The binder covers a largely helical surface of a DUF1127 domain-containing protein from Rhodobacterales, where nonpolar side chains lie among charged ones and a few loop residues complete the site.

Target sequence: MEVIEDEHTSIERSCTMTSIIARLRTAAAKRAAYNRTVAEISRMPLDVALDLNIYRGDAEKIAYRAVYGA

Starting minibinder, 75 residues: DSVEEIKREAEKIEKLMSEVREKAKTASPPKMKIVGRISSAYLIAKYLVRKGKATAKKLKKFLKAMEAWLKELNQ

Predicted structure:
């Protein structure tokens, strides 16, 4: 019991730090994906955008929803 | 376009992304730009499917472009 509590406490501390780092990496990756997707929509040829029923003026809204799942 | 046809094209895009993810593990910096472009196209295609704005024709256009970029990635 005591060893499990010590090991659990150590794992909990390690998991908390690893969790924070993982959350920061995920946020950075999503921001990069968002920025790239905004750029791709913004540079999309007009005929392609019309064919897809996408308003390029909404590039940020669409990219946000595409990346963050809204 | 039927729902089955859209699902079939979306599945092809998912399979392509599995290969892209594997290539990304060892991609050089220039190749990572290609990975990013493919990934953005994928996210847009998935968004269109979720919103019911996708057609099989549109997904085939996405797939064709992504396949061309995958060939560049494999060079």

The binder's second helix runs from target R36, T37 and E40 to target I62, R65 and A66. Its third helix lies against target D51 and L52. Every structure and every effect on binding described here comes from computation, not from experiment. Each variant applies its edits to the binder that is the running best, initially the starting design.

## G36->W and A41->L

In the second helix, binder G36 makes a backbone hydrogen bond to target R36, while binder A41 has no stable partner. With both edits, the design is predicted to be a better binder, and it becomes the running best.

The tryptophan rests against target R36, the leucine grazes target M44 and L52, and binder L48 loses its packing with target I54. The larger side chains probably bury more surface, though their contributions cannot be separated.

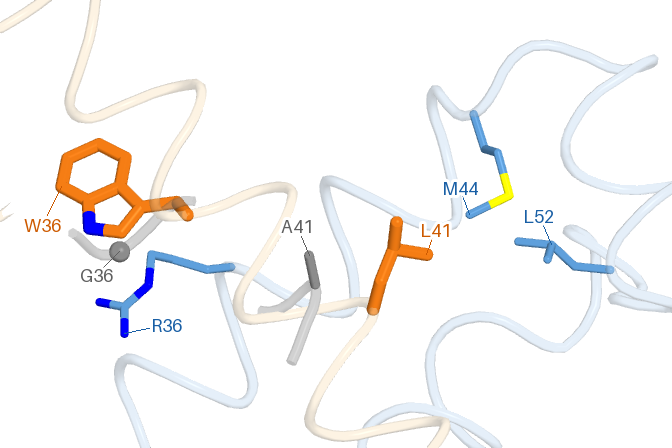
G36->W and A41->L near target R36, M44 and L52, with old side chains in gray, new ones in orange and target residues in blue. Dashes in these pictures mark polar contacts in a single prediction; the discussion ignores those that don't recur across predictions.

## L43->Y

Binder L43, in the second helix, only brushes target A33, T37, A66 and V67. Evaluated against the target, the tyrosine variant shows a predicted loss in affinity and is set aside.

The ring packs against target A33, A66 and V67, so closer contact is not enough. This mostly nonpolar patch may accommodate a leucine more easily than a rigid ring with a hydroxyl group.

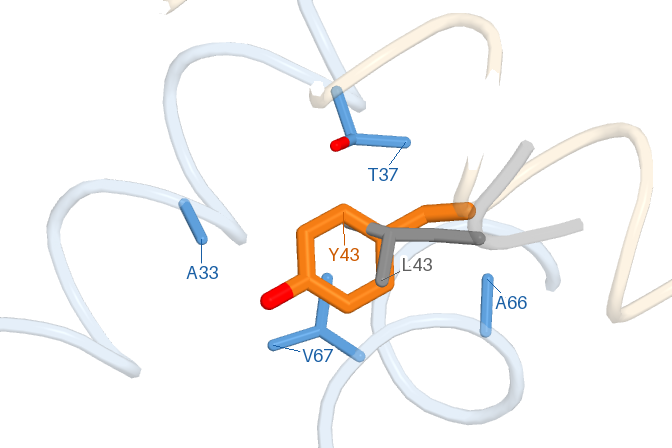
L43->Y beside target A33, T37, A66 and V67.

## R50->F

Binder R50, late in the second helix, is in light contact with target R65, A66 and G69. Carrying R50->F, the modelled complex appears far less stable than the running best, and arginine stays.

The variant cannot be placed reliably on the target. In the starting design this arginine hydrogen-bonds to the backbone of target R65, so the site may need a long polar donor, which phenylalanine cannot supply.

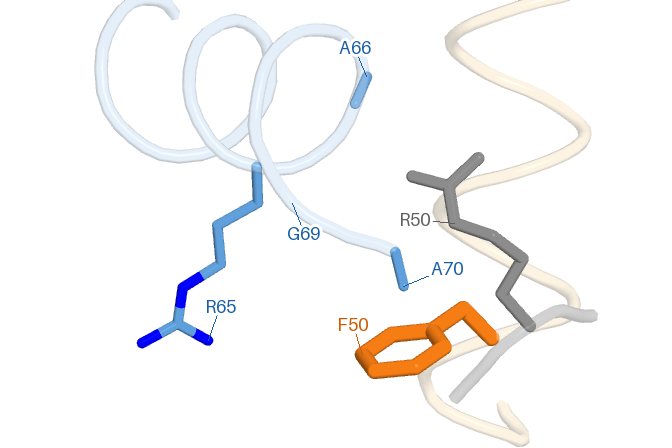
R50->F with target R65, A66, G69 and A70.

## I44->M and R50->K

Binder I44 sits mid-helix against target T37 and I41, while binder R50 skims target R65, A66 and G69. Compared with the running best, the computed outcome is strongly negative for binding, and neither edit is kept.

No dependable binding arrangement emerges. Flexible methionine may fit less snugly than branched isoleucine, or lysine may lack the reach and hydrogen-bonding range of arginine. Either edit could be responsible.

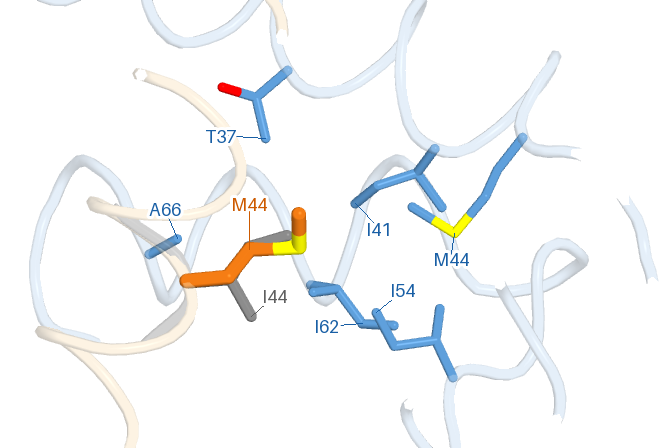
I44->M, with the variant laid onto the earlier design's pose, among target T37, I41, M44, I54, I62 and A66.

## K51->E and W69->L

Neither binder K51, in the second helix, nor binder W69, in the third, keeps a lasting contact with the target. The prediction for this pair is a better binder, and both edits enter the running best.

The new residues also lack stable partners, although binder L41 now packs against target E40. The contacts do not readily explain the gain. Binder K51 lies near target R65 in the starting design, so reduced charge repulsion is possible, but neither edit is tested alone.

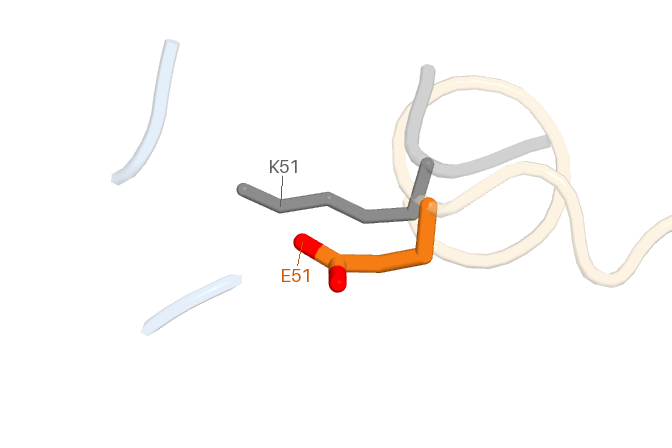
K51->E, with the old binder laid onto the new pose and no target residue close enough to draw.

## R37->N

Binder R37, in the second helix, forms a salt bridge with target E40 while lying near the positive charge of target R43. The asparagine variant shows a large loss in predicted affinity and is dropped.

Its position on the target is uncertain. Asparagine is short and uncharged, so loss of the salt bridge is a likely cause.

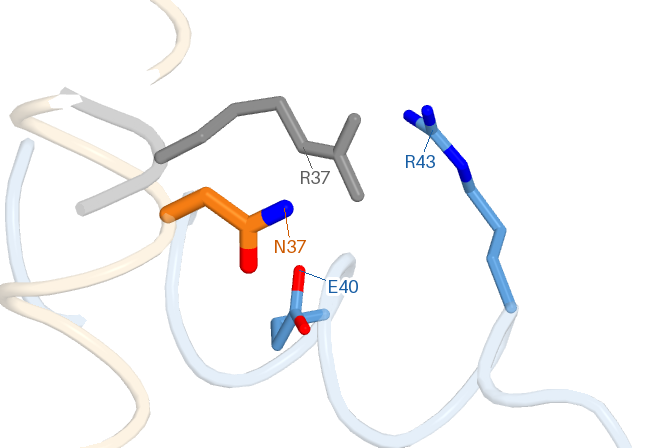
R37->N near target E40 and R43.

## W36->Y and F62->Y

Binder W36 lies against target R36, and binder F62, in the third helix, against target L52. With both tyrosines, the modelled complex appears less stable than the running best, which is retained.

Both rings keep these partners, and binder Y62 adds a hydrogen bond to the backbone of target L52. Elsewhere, binder R37 and I44 gain packing against target E40 and I62, respectively, while binder L41, Y47 and K58 lose theirs against target E40, I62 and L52. This rearrangement may cost more than the new bond returns.

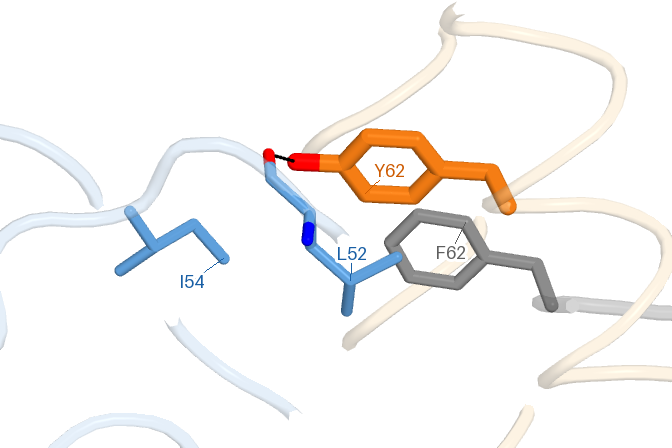
F62->Y beside target L52 and I54.

## L43->V and K58->L

Binder L43 lightly touches target A33, T37, A66 and V67, and binder K58, in the third helix, leans on target L52. The computed effect on binding is strongly negative, so the running best stands.

The valine packs against target A66 and the new leucine against target L52 and N53. However, binder S40 loses its hydrogen bond and packing with target T37, and binder L41 its packing with target E40. The second helix may sit less well, though neither edit can be singled out.

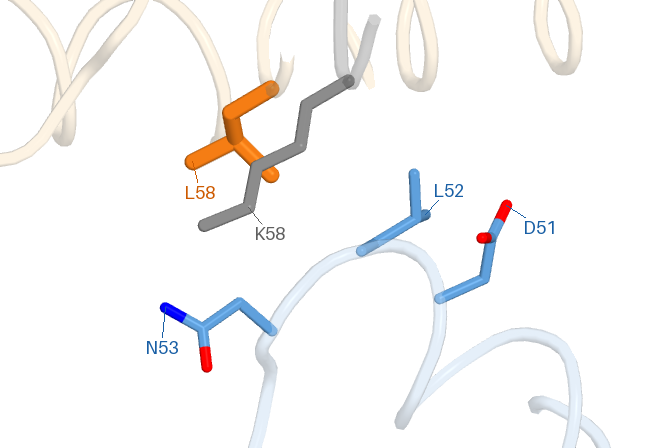
K58->L with target D51, L52 and N53.

## R37->E

This edit reverses the charge of binder R37, which pairs with target E40 close to target R43. The result is predicted to be a much worse binder and is not kept.

The glutamate forms a salt bridge with target R43 but brings a negative charge near target E40, and binder S40 loses its hold on target T37. The two salt bridges are apparently not interchangeable, perhaps because pairing with target E40 also helps position the helix.

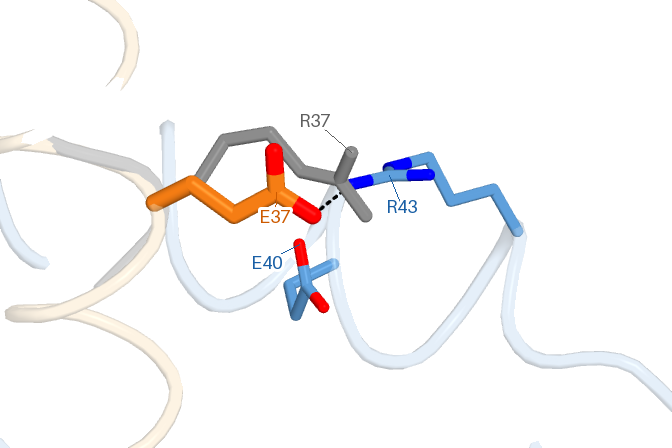
R37->E with target E40 and R43.

## L43->A

This edit shortens binder L43, which grazes target A33, T37, A66 and V67, to a methyl side chain. Evaluated against the target, the variant shows a large predicted loss in affinity, and leucine remains.

No reliable placement is obtained. Since both a larger and a smaller residue do worse on their own, leucine probably fills this space in a way that its light contacts understate.

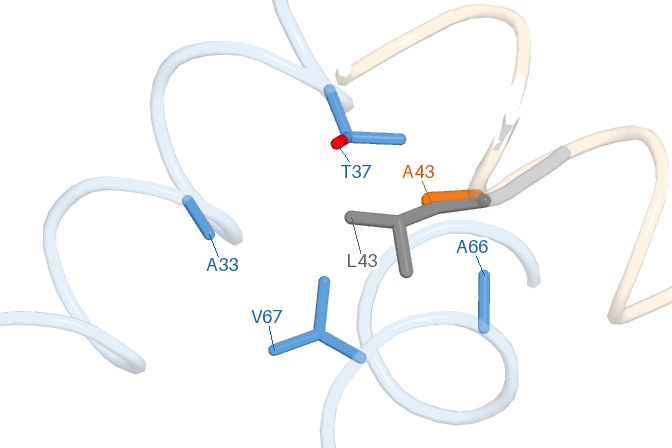
L43->A among target A33, T37, A66 and V67.

## K61->I

Binder K61, in the third helix, packs against target D51 and L52 and forms a salt bridge with that aspartate. Carrying K61->I, the modelled complex appears far more stable, and this variant becomes the running best.

Isoleucine gives up the salt bridge and keeps both packing contacts. An exposed ion pair often contributes little because water competes for both charges, and a nonpolar side chain may cover target L52 at a lower desolvation cost.

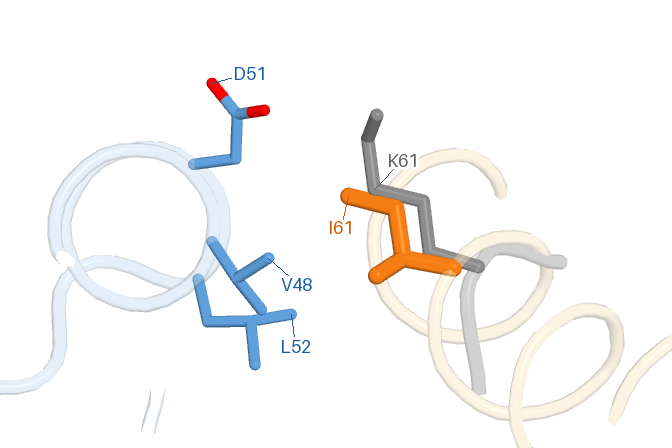
K61->I near target V48, D51 and L52.

## R37->S and S40->Y

Binder R37 pairs with target E40. One turn along, binder S40 hydrogen-bonds to target T37 and nestles against target T37 and E40. Relative to the running best, the computed outcome is strongly negative for binding, and both edits are discarded.

The variant has no trustworthy pose. Serine cannot form the salt bridge, and tyrosine may crowd a closely packed spot, but losing the arginine could suffice to explain the result.

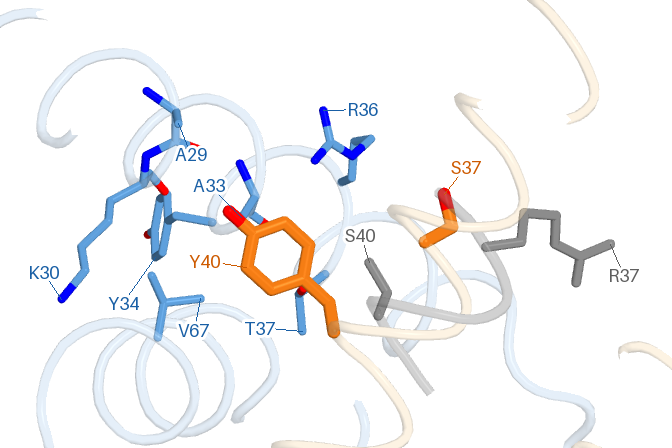
S40->Y and R37->S, with the variant laid onto the earlier design's pose, near target residues including A33, Y34, R36 and T37.

## F62->L

Binder F62 rests its ring on target L52. With leucine in its place, the predicted change in binding is about neutral, and the running best keeps phenylalanine.

Leucine contacts the same target residue, while binder I44 loses a contact with target E40. Nonpolar bulk seems sufficient here, with no need for an aromatic ring.

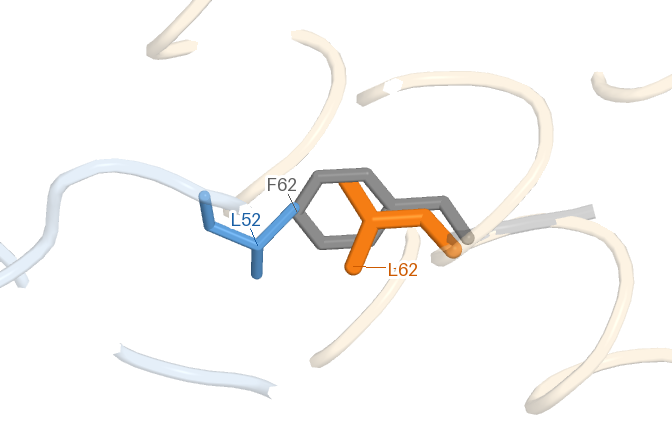
F62->L beside target L52.

## K58->E

This edit reverses the charge of binder K58, which lies along target L52. The variant shows a large loss in computed affinity and is not carried forward.

Glutamate still packs against target L52. Binder I44 loses its contact with target E40, but that also happens in the neutral F62->L variant. Repulsion from nearby target D51 is a plausible cause, although the contacts do not establish it.

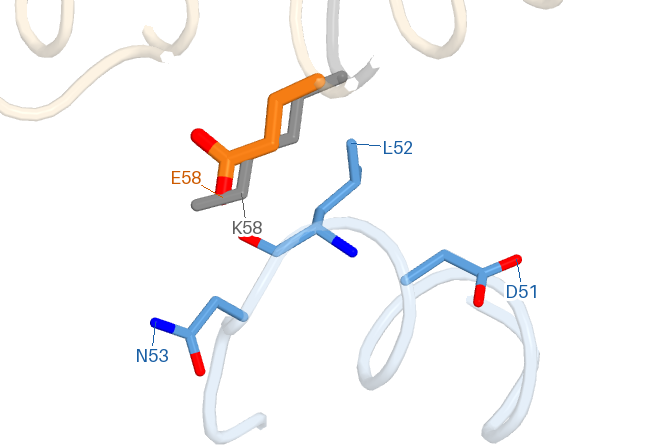
K58->E near target D51, L52 and N53.

## L41->K

Binder L41, in the second helix, packs against target E40. Carrying L41->K, the modelled complex appears about as stable as the running best, so leucine stays.

Lysine preserves the packing and adds a salt bridge to target E40. That glutamate already pairs with binder R37, and a second bridge may only repay the cost of desolvating and ordering the lysine.

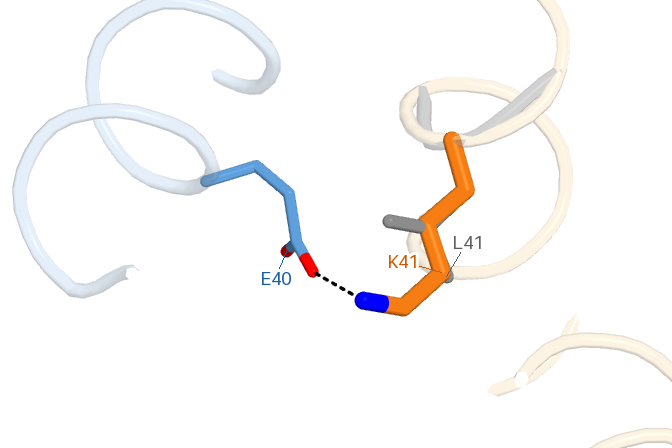
L41->K beside target E40.

## R37->F and L41->H

Binder R37 and L41 both engage target E40, by a salt bridge and by packing, respectively. Against the running best, the computed effect on binding is strongly negative, and the pair is rejected.

Phenylalanine lies against target E40 and histidine only just reaches it. Packing is also lost between binder S40 and target T37, and between binder I44 and target E40. The missing salt bridge is a likely contributor, in line with the other replacements of binder R37.

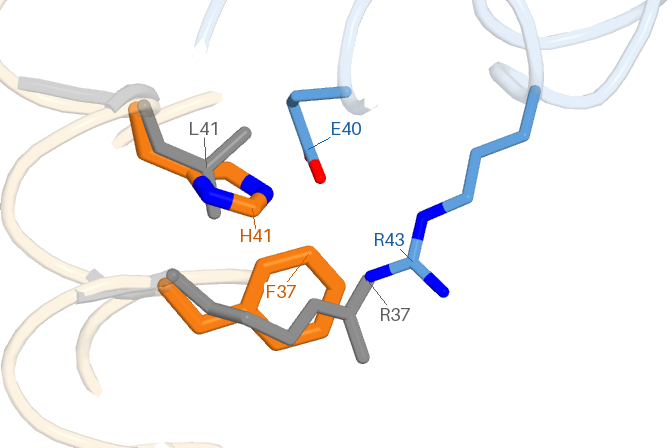
R37->F and L41->H with target E40 and R43.

## R37->K and L48->E

Binder R37 bridges to target E40, while binder L48, further along the same helix, makes marginal contact with target I54. Together the edits give a design expected to bind less well, and neither is kept.

Lysine packs against target E40 without a salt bridge, the glutamate only grazes target I54, and binder I44 loses its contact with target E40. Positive charge alone may not replace the geometry of arginine, though placing an acid near an isoleucine could also carry a cost.

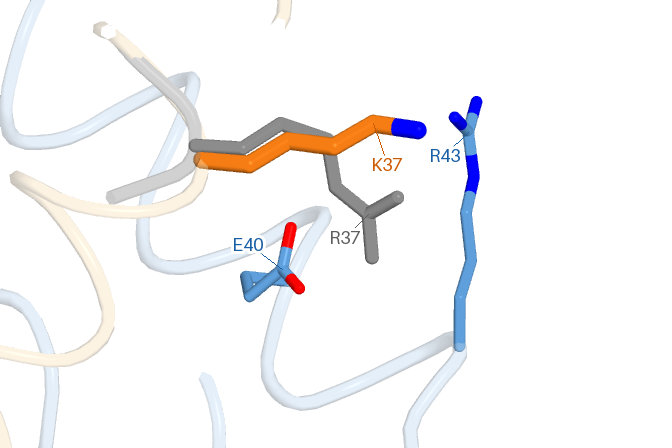
R37->K near target E40 and R43.

## R37->N and L41->A

These edits shorten binder R37 and L41, the first ion-paired with target E40 and the second packed against it. The variant shows a large predicted loss in affinity, leaving the running best unchanged.

Its binding geometry is unresolved, as with R37->N alone. The asparagine is probably enough to account for the loss, and alanine does not rescue it.

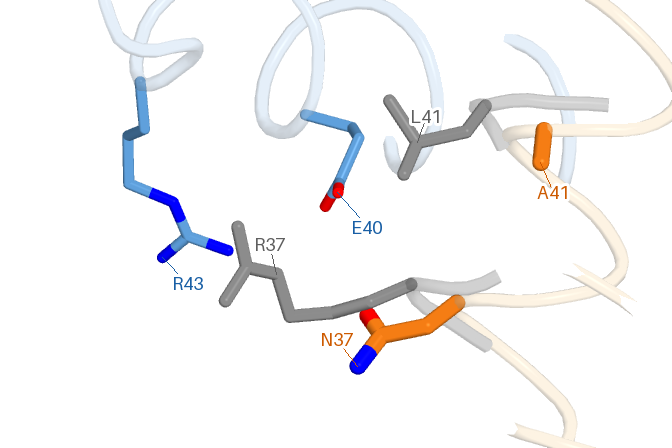
R37->N and L41->A beside target E40 and R43.

## L41->H

Histidine replaces binder L41, which rests against target E40, this time as the only edit. The modelled complex appears about as stable as the running best, which is retained.

Histidine also packs against target E40, while binder I44 loses its contact there. This tolerance suggests that R37->F drives the loss when the two edits are combined.

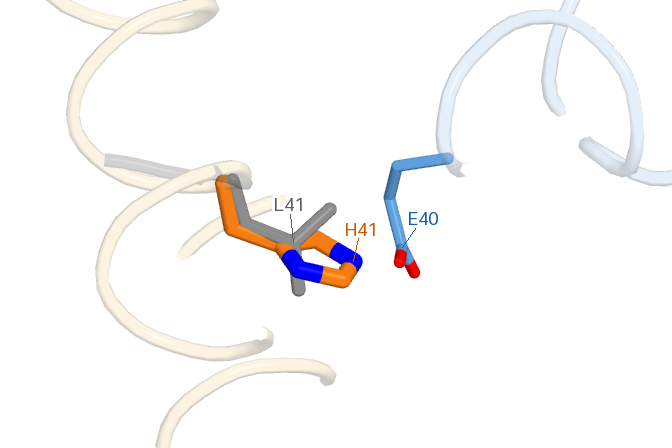
L41->H with target E40.

## Final design and interface preferences

The best design overall is the K61->I variant, which also carries G36->W, A41->L, K51->E and W69->L. It is predicted to bind far better than the starting design, and its interface is modelled with confidence.

Final sequence: DSVEEIKREAEKIEKLMSEVREKAKTASPPKMKIVWRISSLYLIAKYLVREGKATAKKLKIFLKAMEALLKELNQ

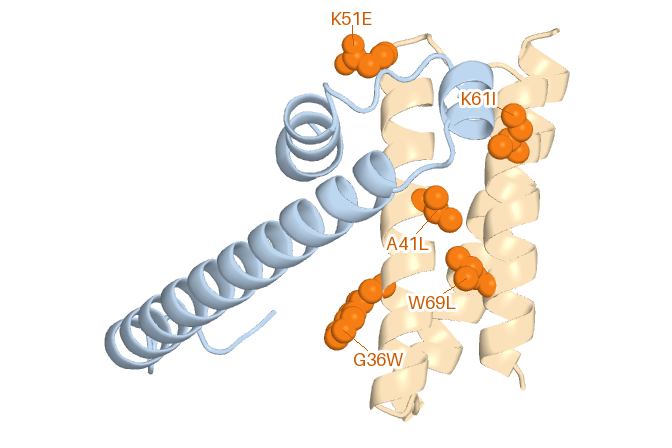
The whole final complex, with the target in pale blue, the binder in pale orange and side chains that differ from the start as orange spheres.

On the binder's second helix, the predictions favor arginine at position 37, paired with target E40, and leucine at 43, facing the patch around target A33, A66 and V67. They also favor arginine at 50, which in the final design hydrogen-bonds to the backbone of target R65 and A66 and packs against target A70.

Several other binder residues carry the modelled interface without having been tested alone. W36 covers target R36, the small polar S40 hydrogen-bonds to target T37, the branched I44 packs against target T37, E40 and I41, and the aromatic Y47 lies on target I62, R65 and A66. Binder position 41 is permissive, accepting leucine, lysine or histidine about equally.

On the third helix, the predictions favor surrounding target L52 with isoleucine rather than lysine at binder position 61, phenylalanine or leucine at 62, and lysine at 58. They argue against replacing binder R37, putting tyrosine or alanine at 43, phenylalanine at 50 or glutamate at 58. They also give no reason to add a salt bridge or hydrogen bond for its own sake, since its predicted value depends on where it sits.